This target is TsaE from Gammaproteobacteria, a protein that helps bacteria make the tRNA modification threonylcarbamoyladenosine. The sequence shown may be one domain of it.

Target sequence: MSYPETSFFANTPEETAILAQDLASAVSAESSTEAVIYLDGDLGAGKTTFSRYFIQSFGHTGSVKSPTYTLVEPYELSEVSIFHFDLYRLADPEELEFMGIRDYFGEGNIALVEWSEKGGQFLASPDLVISIEITSTGRQFSIQAKSAKGARILQNCKCA

Starting binder, a 66-residue miniprotein: MSLEEYLKEYSDENAEIVKEIFKEFKELLGDNIEIDLSVFKGRIYAQAKSPSGKPRAAMVRELKER

In silico complex, binder last:
Amino acid sequence: MSYPETSFFANTPEETAILAQDLASAVSAESSTEAVIYLDGDLGAGKTTFSRYFIQSFGHTGSVKSPTYTLVEPYELSEVSIFHFDLYRLADPEELEFMGIRDYFGEGNIALVEWSEKGGQFLASPDLVISIEITSTGRQFSIQAKSAKGARILQNCKCA
Amino acid sequence: MSLEEYLKEYSDENAEIVKEIFKEFKELLGDNIEIDLSVFKGRIYAQAKSPSGKPRAAMVRELKER
Repeated sequence: MSYPETSFFANTPEETAILAQDLASAVSAESSTEAVIYLDGDLGAGKTTFSRYFIQSFGHTGSVKSPTYTLVEPYELSEVSIFHFDLYRLADPEELEFMGIRDYFGEGNIALVEWSEKGGQFLASPDLVISIEITSTGRQFSIQAKSAKGARILQNCKCA
Repeated sequence: MSLEEYLKEYSDENAEIVKEIFKEFKELLGDNIEIDLSVFKGRIYAQAKSPSGKPRAAMVRELKER
């Protein structure tokens, strides 16, 4: 049994924002807003750009940037906490235990995880995997559901 | 643990790394946080939590001098 997958092409950052807003709306429409979303792609592919628009769709008005040494940053919003993970500097998945990784997943929490392969089995299983490929004209997004919740989110997303 | 207490455990370049960790967490989260440090295989792992123990942020830095 496989979960659904969809594609979205973004010529501009504004089109990336449309995808991010549509996914945020679909997540918010769930009876429980918790979710685990992996963001795959090379350096510069647009993971942080997508994350910024997604976080902003929940009401965040400040900056969202890739920190130099910070592995997890919180965005504590009125109905949800969004935790933005950037695991680029992680050397060993076991290191996540020293950061209390398990407390970041579950009720009321949305995890956006960049460089998820660095975390191995210490990360919660994803509901969605978003892959971003750079093309000559823009960014090709592939969104793969990995759970029943992820499948519902994609089914309800206008971008699907 | 407070910055002053941690600085008793670290010297020279590593004390500066600890100061930078505290500064970055306070810039990110404000002063109402608890910071815990641990060391594993030459790296400092840092957690910031709310006073109630809710997780807020985490970072990693390389230690200097063995």

The site on the target joins a strand edge, running from Leu71 to Glu76, to a helical face carrying Glu94, Glu95, Phe98, Met99, Asp103 and Tyr104. Loop residues such as Tyr69, Arg89 and Asp92 border it. It is therefore a greasy patch ringed by acids.

The starting binder lays its third strand along the target's strand, with Ala58 and Val60 pairing backbone to backbone with the target's Tyr69, Leu71 and Val72. Its Phe40 and Tyr45 cover the target's Phe98, and its Arg43 forms a salt bridge with the target's Glu95. The structures are computed, and so is every effect on binding, judged from how a structure prediction model rated the interface; nothing here is measured.

Each design edits the best binder so far, called the parent.

## Design 1: positions 41 and 57

Lys41→Ile/Ala57→Val may render the binder less potent at binding the target than the parent, by prediction. The parent stays. In it, Lys41 sits in a loop and grazes the target's Asp92, while Ala57, on the third strand, lightly meets the target's Val72, Pro74 and Tyr104. The edited complex has no reliable predicted arrangement, so its contacts cannot be read. Ile41 lacks the positive charge that suits Asp92, which may contribute.

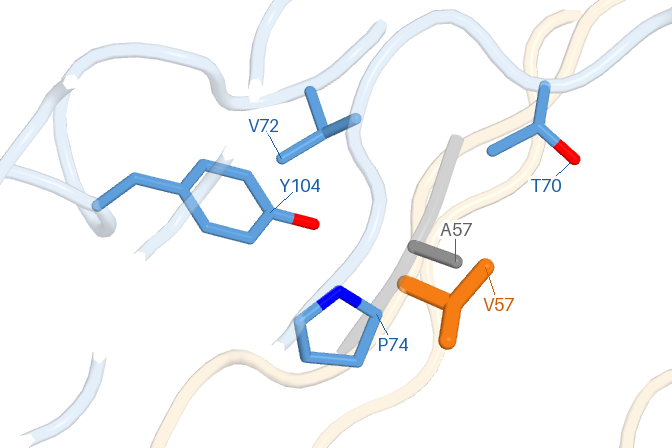
Ala57→Val near the target's Thr70, Val72, Pro74 and Tyr104, with the old side chain gray, the new one orange and target residues blue. The close-ups each come from a single predicted structure, whose polar contacts are dashed; some don't hold up in repeat predictions, and the text doesn't count them.

## Design 2: positions 56 and 58

Tried Arg56→Tyr/Ala58→Met; predicted binding to the target drops, per model. The parent is unchanged. Both residues lie on the third strand. Arg56 had a salt bridge with the target's Glu76, whereas Tyr56 makes only glancing contacts. Met58 keeps the backbone pairing and reaches the target's Ile101 and Tyr104, but binder Tyr45 loses Phe98 and binder Gln47 loses its hold on Phe98 and Met99. Met is much larger than Ala, so crowding may be one cause.

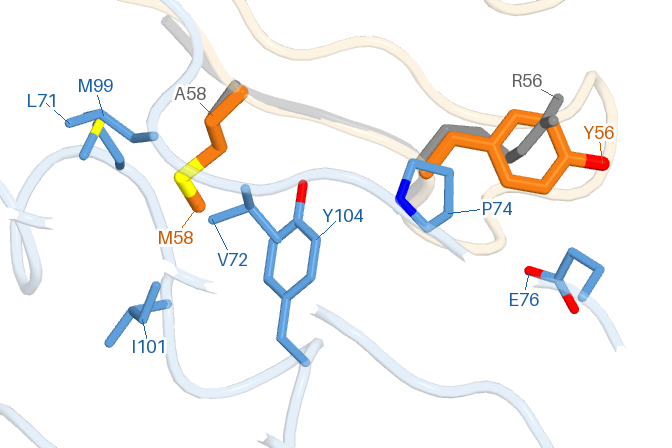
Ala58→Met and Arg56→Tyr beside the target's Leu71, Val72, Pro74, Glu76, Met99, Ile101 and Tyr104.

## Design 3: positions 36 and 38

With Asp36→Lys/Ser38→Glu, the overall complex seems more tightly bound than the parent, by prediction. This design becomes the parent. Both positions are on the first strand. Residue 36 has no steady target contact before or after. Ser38 only skims the target's Phe98; Glu38 rests against it, and binder Gln47 now touches Phe98 too. Replacing an acid with a base at position 36 may suit an acidic target surface, but the two edits are not separated.

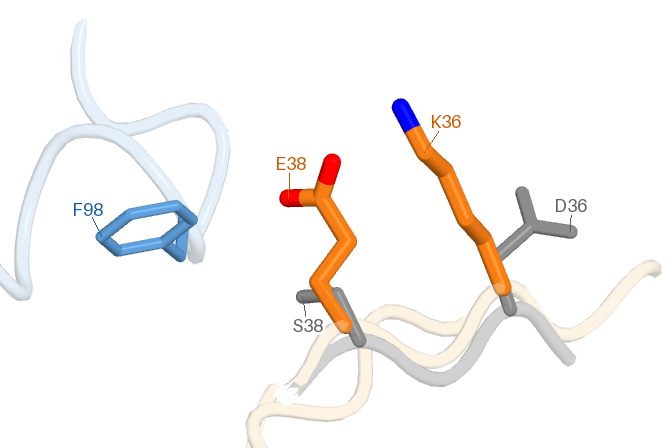
Ser38→Glu and Asp36→Lys, with the target's Phe98.

## Design 4: positions 24, 38, 40 and 49

Glu24→Asp/Glu38→Met/Phe40→Leu/Lys49→Ala likely makes the binder neither tighter nor looser than the parent, by prediction. It is not carried forward. Met38 still covers the target's Phe98, but Leu40 loses that residue and only brushes Glu95. Ala49 gives up the parent's salt bridge with the target's Asp103. Asp24 loses a faint touch on Tyr69. Salt bridges from binder Arg43 to Glu95 and binder Lys54 to Glu76 also vanish. The contacts alone would suggest a loss, so they do not explain the level result.

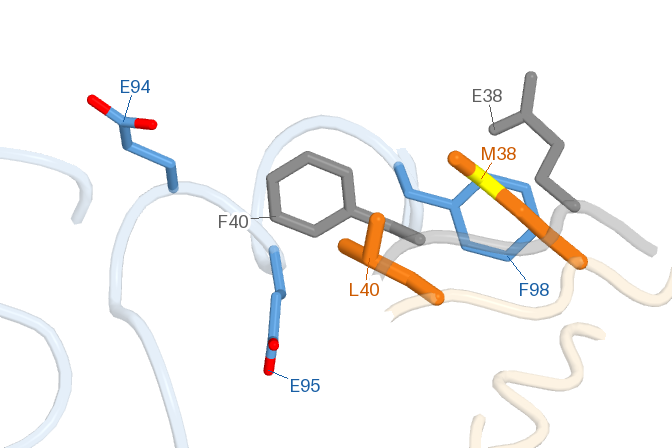
Phe40→Leu and Glu38→Met near the target's Glu94, Glu95 and Phe98.

## Design 5: positions 45 and 49

Curator note — with Tyr45→Val/Lys49→Arg in place, the binder plausibly binds the target far better than the parent, as predicted. It becomes the new parent. Tyr45, on the second strand, had a hydrogen bond to the target's Glu95 and lay against Glu95 and Phe98. Val45 drops the hydrogen bond but touches Glu95, Phe98 and Met99. Arg49 keeps the salt bridge with Asp103. Nearby, binder Phe40 gains Asp92, and binder Arg43 settles against Ala91 and Glu95. A small nonpolar side chain probably suits Phe98 and Met99, though Arg49 may share the credit.

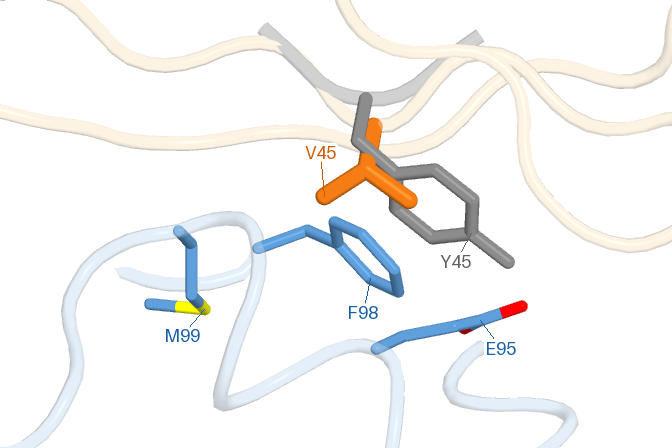
Tyr45→Val against the target's Glu95, Phe98 and Met99.

## Design 6: positions 40 and 45

Phe40→Tyr/Val45→Gly may render the binder less potent at binding the target than the parent, by prediction. The parent stays. Tyr40 keeps Phe40's contacts with the target's Asp92, Glu94, Glu95 and Phe98, and adds a hydrogen bond to Glu94. Gly45 makes no steady contact where Val45 had touched Glu95, Phe98 and Met99. Glycine has no side chain to cover those residues, which is the likelier source of the loss.

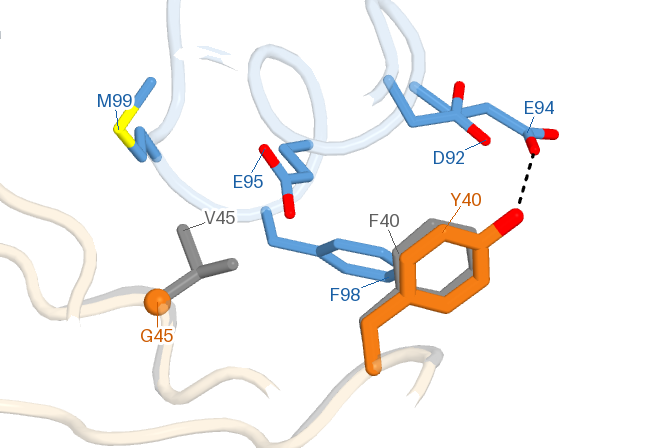
Phe40→Tyr and Val45→Gly near the target's Asp92, Glu94, Glu95, Phe98 and Met99.

## Design 7: positions 19, 28, 47 and 56

Tried Lys19→Arg/Leu28→Met/Gln47→Ser/Arg56→Leu; predicted binding to the target rises, per model. This design is the new parent. Residue 19 has no steady target contact either way, and Met28 keeps Leu28's place against the target's Glu73. Ser47 still meets Met99 but loses Gln47's hydrogen bond to the backbone of Phe98. Leu56 trades the salt bridge with Glu76 for contact with Pro74, and its backbone hydrogen-bonds to Tyr104. Nonpolar Leu may suit Pro74 better than a charged side chain, but four edits share the gain.

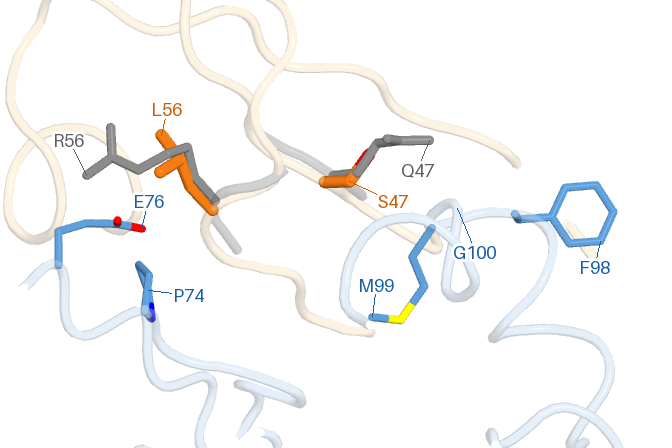
Arg56→Leu and Gln47→Ser near the target's Pro74, Glu76, Phe98, Met99 and Gly100.

## Design 8: positions 41 and 49

With Lys41→Gln/Arg49→Ile, the overall complex seems more loosely bound than the parent, by prediction. The parent is kept. Lys41 now holds a salt bridge with the target's Asp92, and Arg49 holds one with Asp103. Gln41 only grazes Asp92, and Ile49 has no steady partner. Binder Leu56 also loses both Pro74 and Tyr104. Neither new side chain carries a charge to pair with an acid, a plausible cost, although design 4 lost the Asp103 pairing without a predicted penalty.

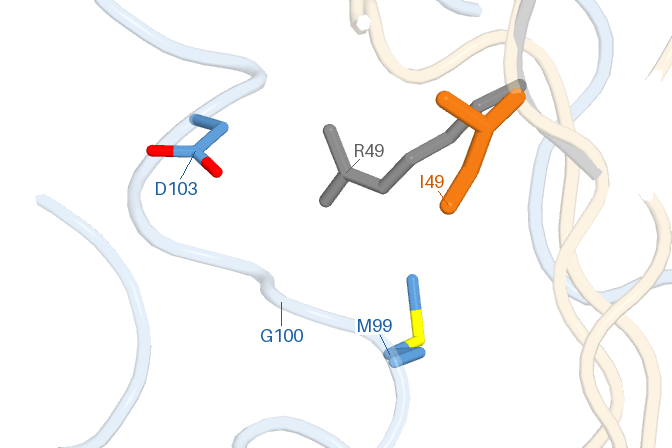
Arg49→Ile near the target's Met99, Gly100 and Asp103.

## Design 9: positions 41 and 58

Lys41→Glu/Ala58→Asp likely makes the binder a far looser binder than the parent, by prediction. The parent stands. Lys41 pairs with the target's Asp92; Ala58 pairs by backbone with Leu71 and Val72 and sits against Met99. No trustworthy arrangement is predicted after the edits, so there are no new contacts to compare. Both edits add negative charge at an already acidic site, and repulsion may contribute.

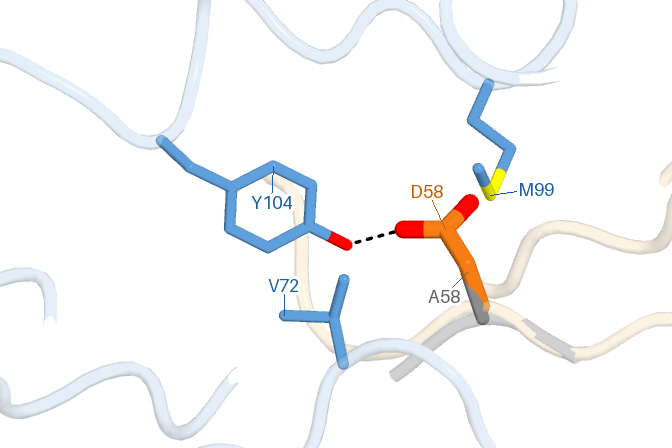
Ala58→Asp near the target's Val72, Met99 and Tyr104.

## Design 10: positions 24, 29, 45 and 58

Curator note — with Glu24→Lys/Leu29→Phe/Val45→Thr/Ala58→Ile in place, the binder plausibly binds the target far worse than the parent, as predicted. Nothing is carried forward. Lys24 loses faint touches on the target's Pro67 and Thr70, while Phe29 keeps Pro74. Thr45 trades Phe98 for Met99. Ile58 keeps its backbone pairing and gains side-chain contact with Leu71, Val72 and Tyr104. Yet binder Lys54 loses a hydrogen bond to Ser81, and binder Leu56 loses Pro74. As with Met in design 2, a larger residue at 58 may crowd the interface, but the edits are not separated.

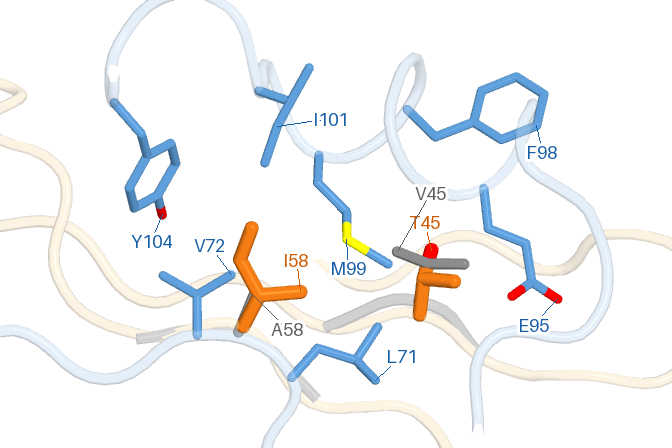
Ala58→Ile and Val45→Thr near the target's Leu71, Val72, Glu95, Phe98, Met99, Ile101 and Tyr104.

## Design 11: positions 40 and 49

Phe40→Lys/Arg49→Phe may render the binder less potent at binding the target than the parent, by prediction. The parent remains. Phe40 spans the target's Asp92, Glu94, Glu95 and Phe98; Lys40 keeps only Phe98 and forms no salt bridge with the acids. Phe49 has no steady contact and, being uncharged, cannot replace Arg49's salt bridge with Asp103. That may be part of the cost, alongside the narrower reach at position 40.

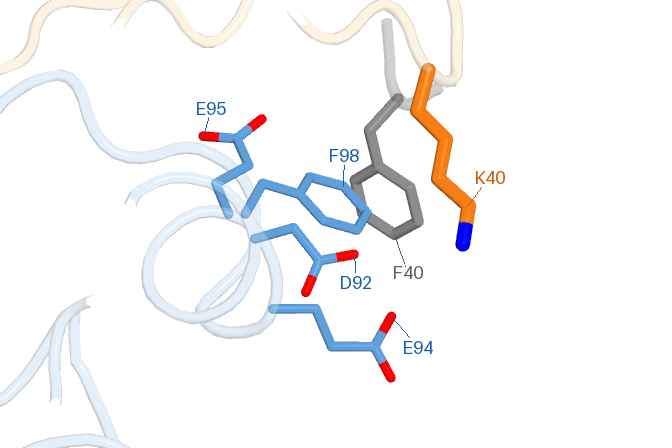
Phe40→Lys near the target's Asp92, Glu94, Glu95 and Phe98.

## Design 12: positions 41, 49, 55 and 60

Tried Lys41→Arg/Arg49→Tyr/Pro55→Trp/Val60→Ile; predicted binding to the target drops sharply, per model. The parent is retained. There, Lys41 and Arg49 pair with the target's Asp92 and Asp103, loop residue Pro55 lies against Asp103 and Tyr104, and Val60 pairs with Tyr69 while touching Leu71 and Arg89. The edited complex cannot be placed reliably, so the contacts do not identify a culprit. Trp is far bulkier than Pro, which makes crowding at 55 one possibility.

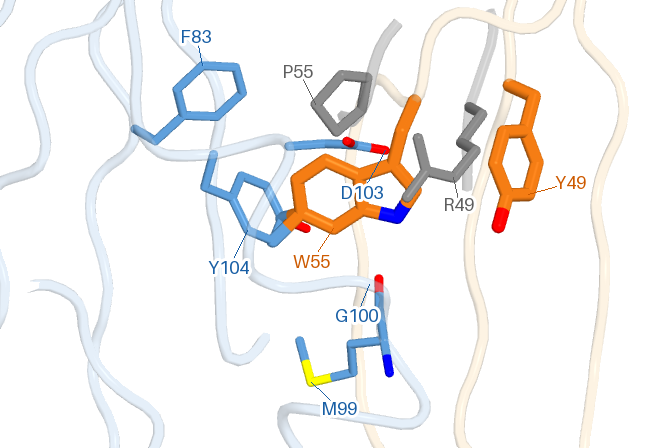
Pro55→Trp and Arg49→Tyr near the target's Phe83, Met99, Gly100, Asp103 and Tyr104.

## Design 13: positions 29 and 45

With Leu29→Phe/Val45→Ile, the overall complex seems just as tightly bound as the parent, by prediction. The parent does not change. Phe29, on the second helix, keeps Leu29's contact with the target's Pro74. Ile45 holds Glu95 and Phe98 and adds Met99. Elsewhere, binder Pro55 gains Phe83, while binder Ser47 loses Met99 and binder Val60 loses Arg89. Both edits keep nonpolar side chains in place, which may be why little changes.

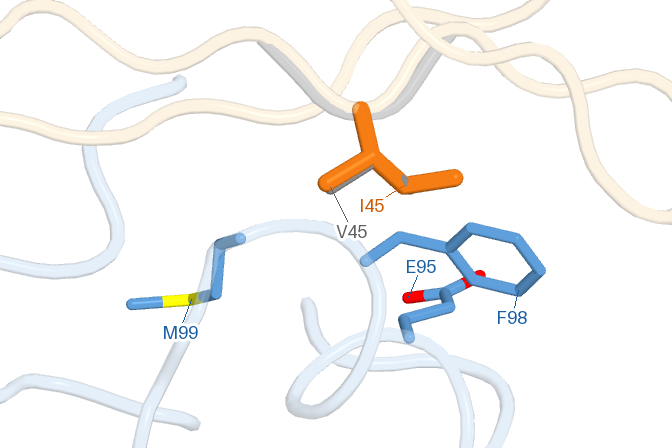
Val45→Ile near the target's Glu95, Phe98 and Met99.

## Design 14: positions 38 and 40

Glu38→Asp/Phe40→Tyr likely makes the binder neither tighter nor looser than the parent, by prediction. The parent is kept. Asp38 still touches the target's Phe98. Tyr40 gives up Glu95 but keeps Asp92, Glu94 and Phe98, and hydrogen-bonds to Glu94. Tyr retains the aromatic ring, which may be why it stands in well for Phe. This also strengthens the suspicion that Gly45 did the harm in design 6.

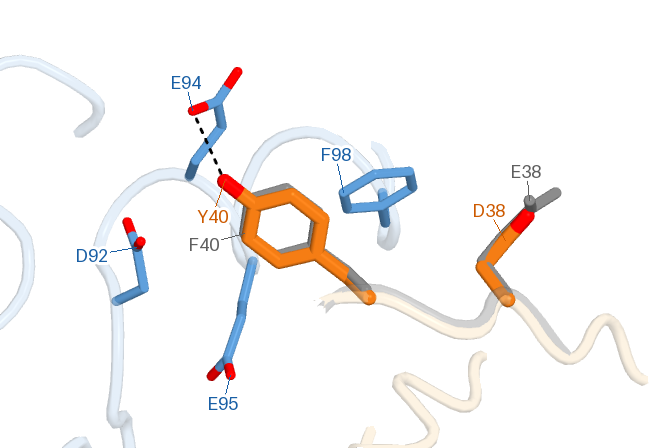
Phe40→Tyr and Glu38→Asp near the target's Asp92, Glu94, Glu95 and Phe98.

## Design 15: positions 45 and 55

Curator note — with Val45→Tyr/Pro55→Leu in place, the binder plausibly binds the target far worse than the parent, as predicted. The parent stays. Val45 touches the target's Glu95 and Phe98, and Pro55 touches Asp103 and Tyr104. The new complex has no dependable predicted placement. Tyr45 restores the starting residue, which is larger and more polar than Val and may fit less well here, but Leu55 could equally be responsible.

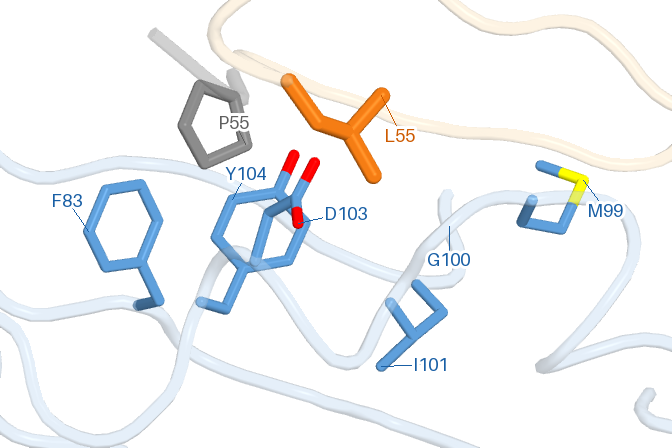
Pro55→Leu near the target's Phe83, Met99, Gly100, Ile101, Asp103 and Tyr104.

## Design 16: positions 58 and 60

Ala58→Trp/Val60→Trp may render the binder far less potent at binding the target than the parent, by prediction. The parent is unchanged. These third-strand residues pair by backbone with the target's Tyr69, Leu71 and Val72; Ala58 also meets Met99, and Val60 meets Leu71 and Arg89. With two Trp residues, the predicted placement becomes unreliable. Their size probably makes them hard to fit so close to the target's strand.

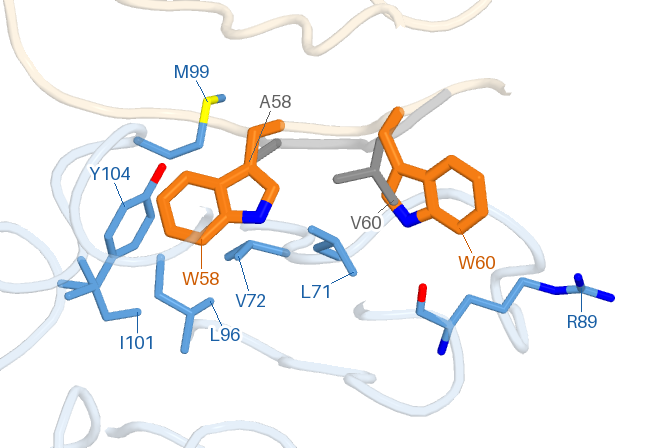
Ala58→Trp and Val60→Trp near the target's Leu71, Val72, Arg89, Leu96, Met99, Ile101 and Tyr104.

## Design 17: positions 43 and 55

Tried Arg43→Gln/Pro55→Phe; predicted binding to the target drops sharply, per model. The parent holds. Arg43 forms a salt bridge with the target's Glu95, hydrogen-bonds to the backbone of Arg89 and rests against Ala91. Pro55 covers Asp103 and Tyr104. No confident arrangement follows the edits. Gln is uncharged and cannot replace the salt bridge, a likely handicap, but Phe55 is not ruled out.

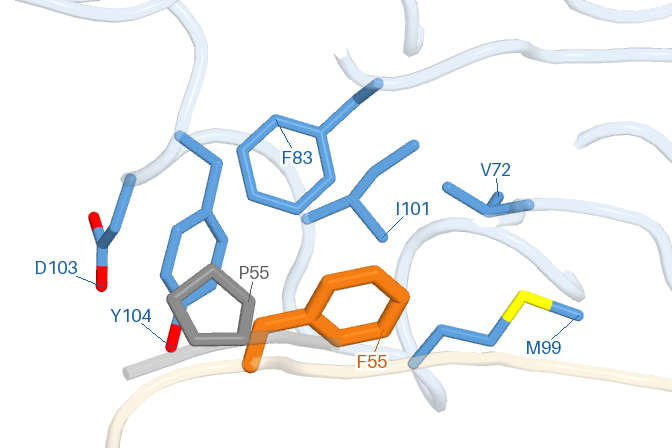
Pro55→Phe near the target's Val72, Phe83, Met99, Ile101, Asp103 and Tyr104.

## Design 18: positions 47, 49, 56 and 60

With Ser47→Gln/Arg49→Lys/Leu56→Arg/Val60→Asn, the overall complex seems more loosely bound than the parent, by prediction. The parent stays. The first three edits restore starting residues. Gln47 regains its hydrogen bond to the backbone of the target's Phe98, Lys49 keeps the Asp103 salt bridge, and Arg56 regains Glu76 but gives up Pro74. Asn60 keeps its pairing with Tyr69 and adds hydrogen bonds to Glu95 and the backbone of Arg89. These added polar contacts do not explain the decline.

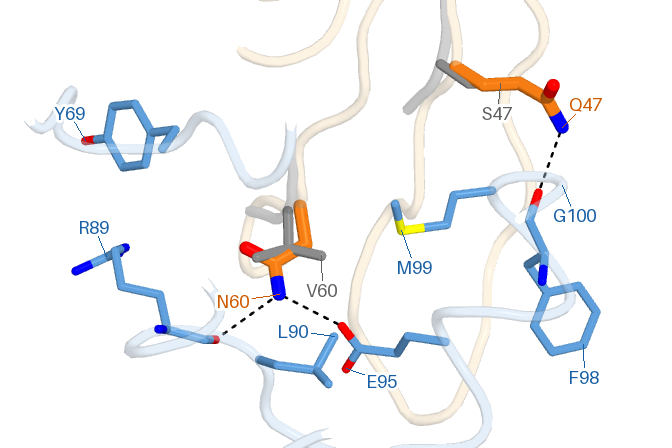
Val60→Asn and Ser47→Gln near the target's Tyr69, Arg89, Leu90, Glu95, Phe98, Met99 and Gly100.

## Design 19: positions 55 and 57

Pro55→Arg/Ala57→Lys likely makes the binder a far looser binder than the parent, by prediction. It is not adopted. Arg55 leaves the target's Asp103 and Tyr104 for a salt bridge with Glu76. Lys57 gains a salt bridge with Glu73, a hydrogen bond to Thr70 and contact with Pro74, while binder Leu29 loses Pro74. The new opposite-charge pairings look favorable on paper, so the contacts leave the size of the drop unexplained.

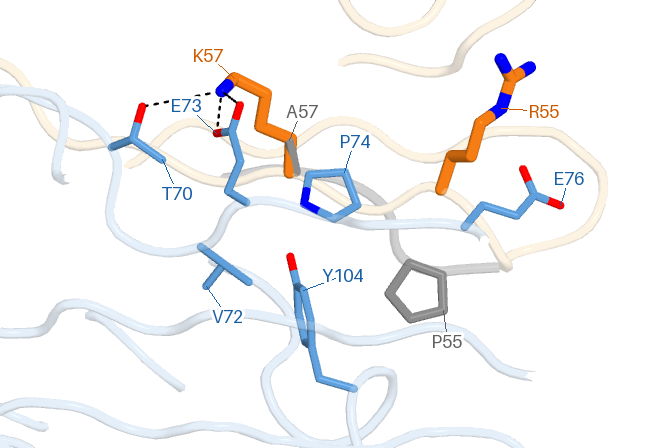
Pro55→Arg and Ala57→Lys near the target's Thr70, Val72, Glu73, Pro74, Glu76 and Tyr104, with the old binder laid onto the new pose.

## The overall best

Design 7 is the overall best, and it is predicted to bind far better than the starting binder. It combines the edits of designs 3, 5 and 7.

Final binder: MSLEEYLKEYSDENAEIVREIFKEFKEMLGDNIEIKLEVFKGRIVASARSPSGKPLAAMVRELKER

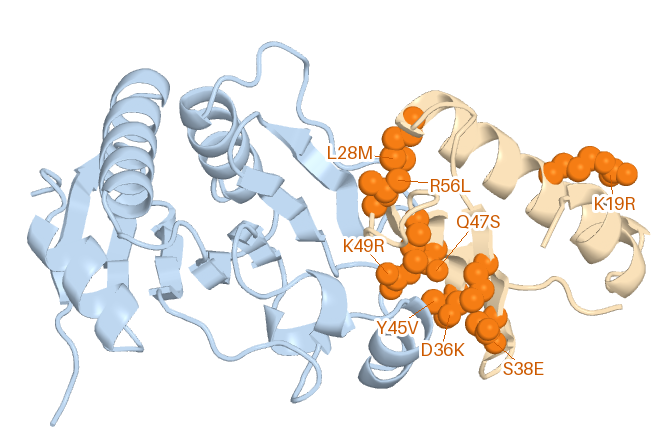
The whole final complex, with the target pale blue, the binder pale orange and side chains that differ from the start shown as orange spheres.

## What this target wants from a binder

The predictions favor a compact, nonpolar residue at binder position 45, against the target's Phe98 and Met99. Val appears in the largest gain and Ile holds level, while Gly, Thr and a return to Tyr all appear in weaker designs. At position 40, an aromatic residue looks safest: Phe and Tyr both span Phe98 and the nearby acids. Leu was tolerated in one mixed design.

Around that core, positive charge suits the acids: Lys41 for Asp92, Arg43 for Glu95, and Arg or Lys at 49 for Asp103. The case at 49 is softer, because Ala appeared in a design that held level. Leu56, facing Pro74, belongs to an improved design, though its own share is unknown.

The third strand favors restraint. Ala58 and Val60 pair with the target's strand, and every replacement tried there came in a weaker design, as did both replacements of Ala57. Pro55 is similar: Trp, Leu, Phe and Arg all accompany large predicted losses. Since each came with other edits, these are strong cautions, not proofs.

Avoid bulk at 58, added negative charge at 41 or 58, and an empty space at 45. Above all, avoid judging a design by its number of contacts: several designs gained hydrogen bonds or salt bridges and were still predicted to bind worse.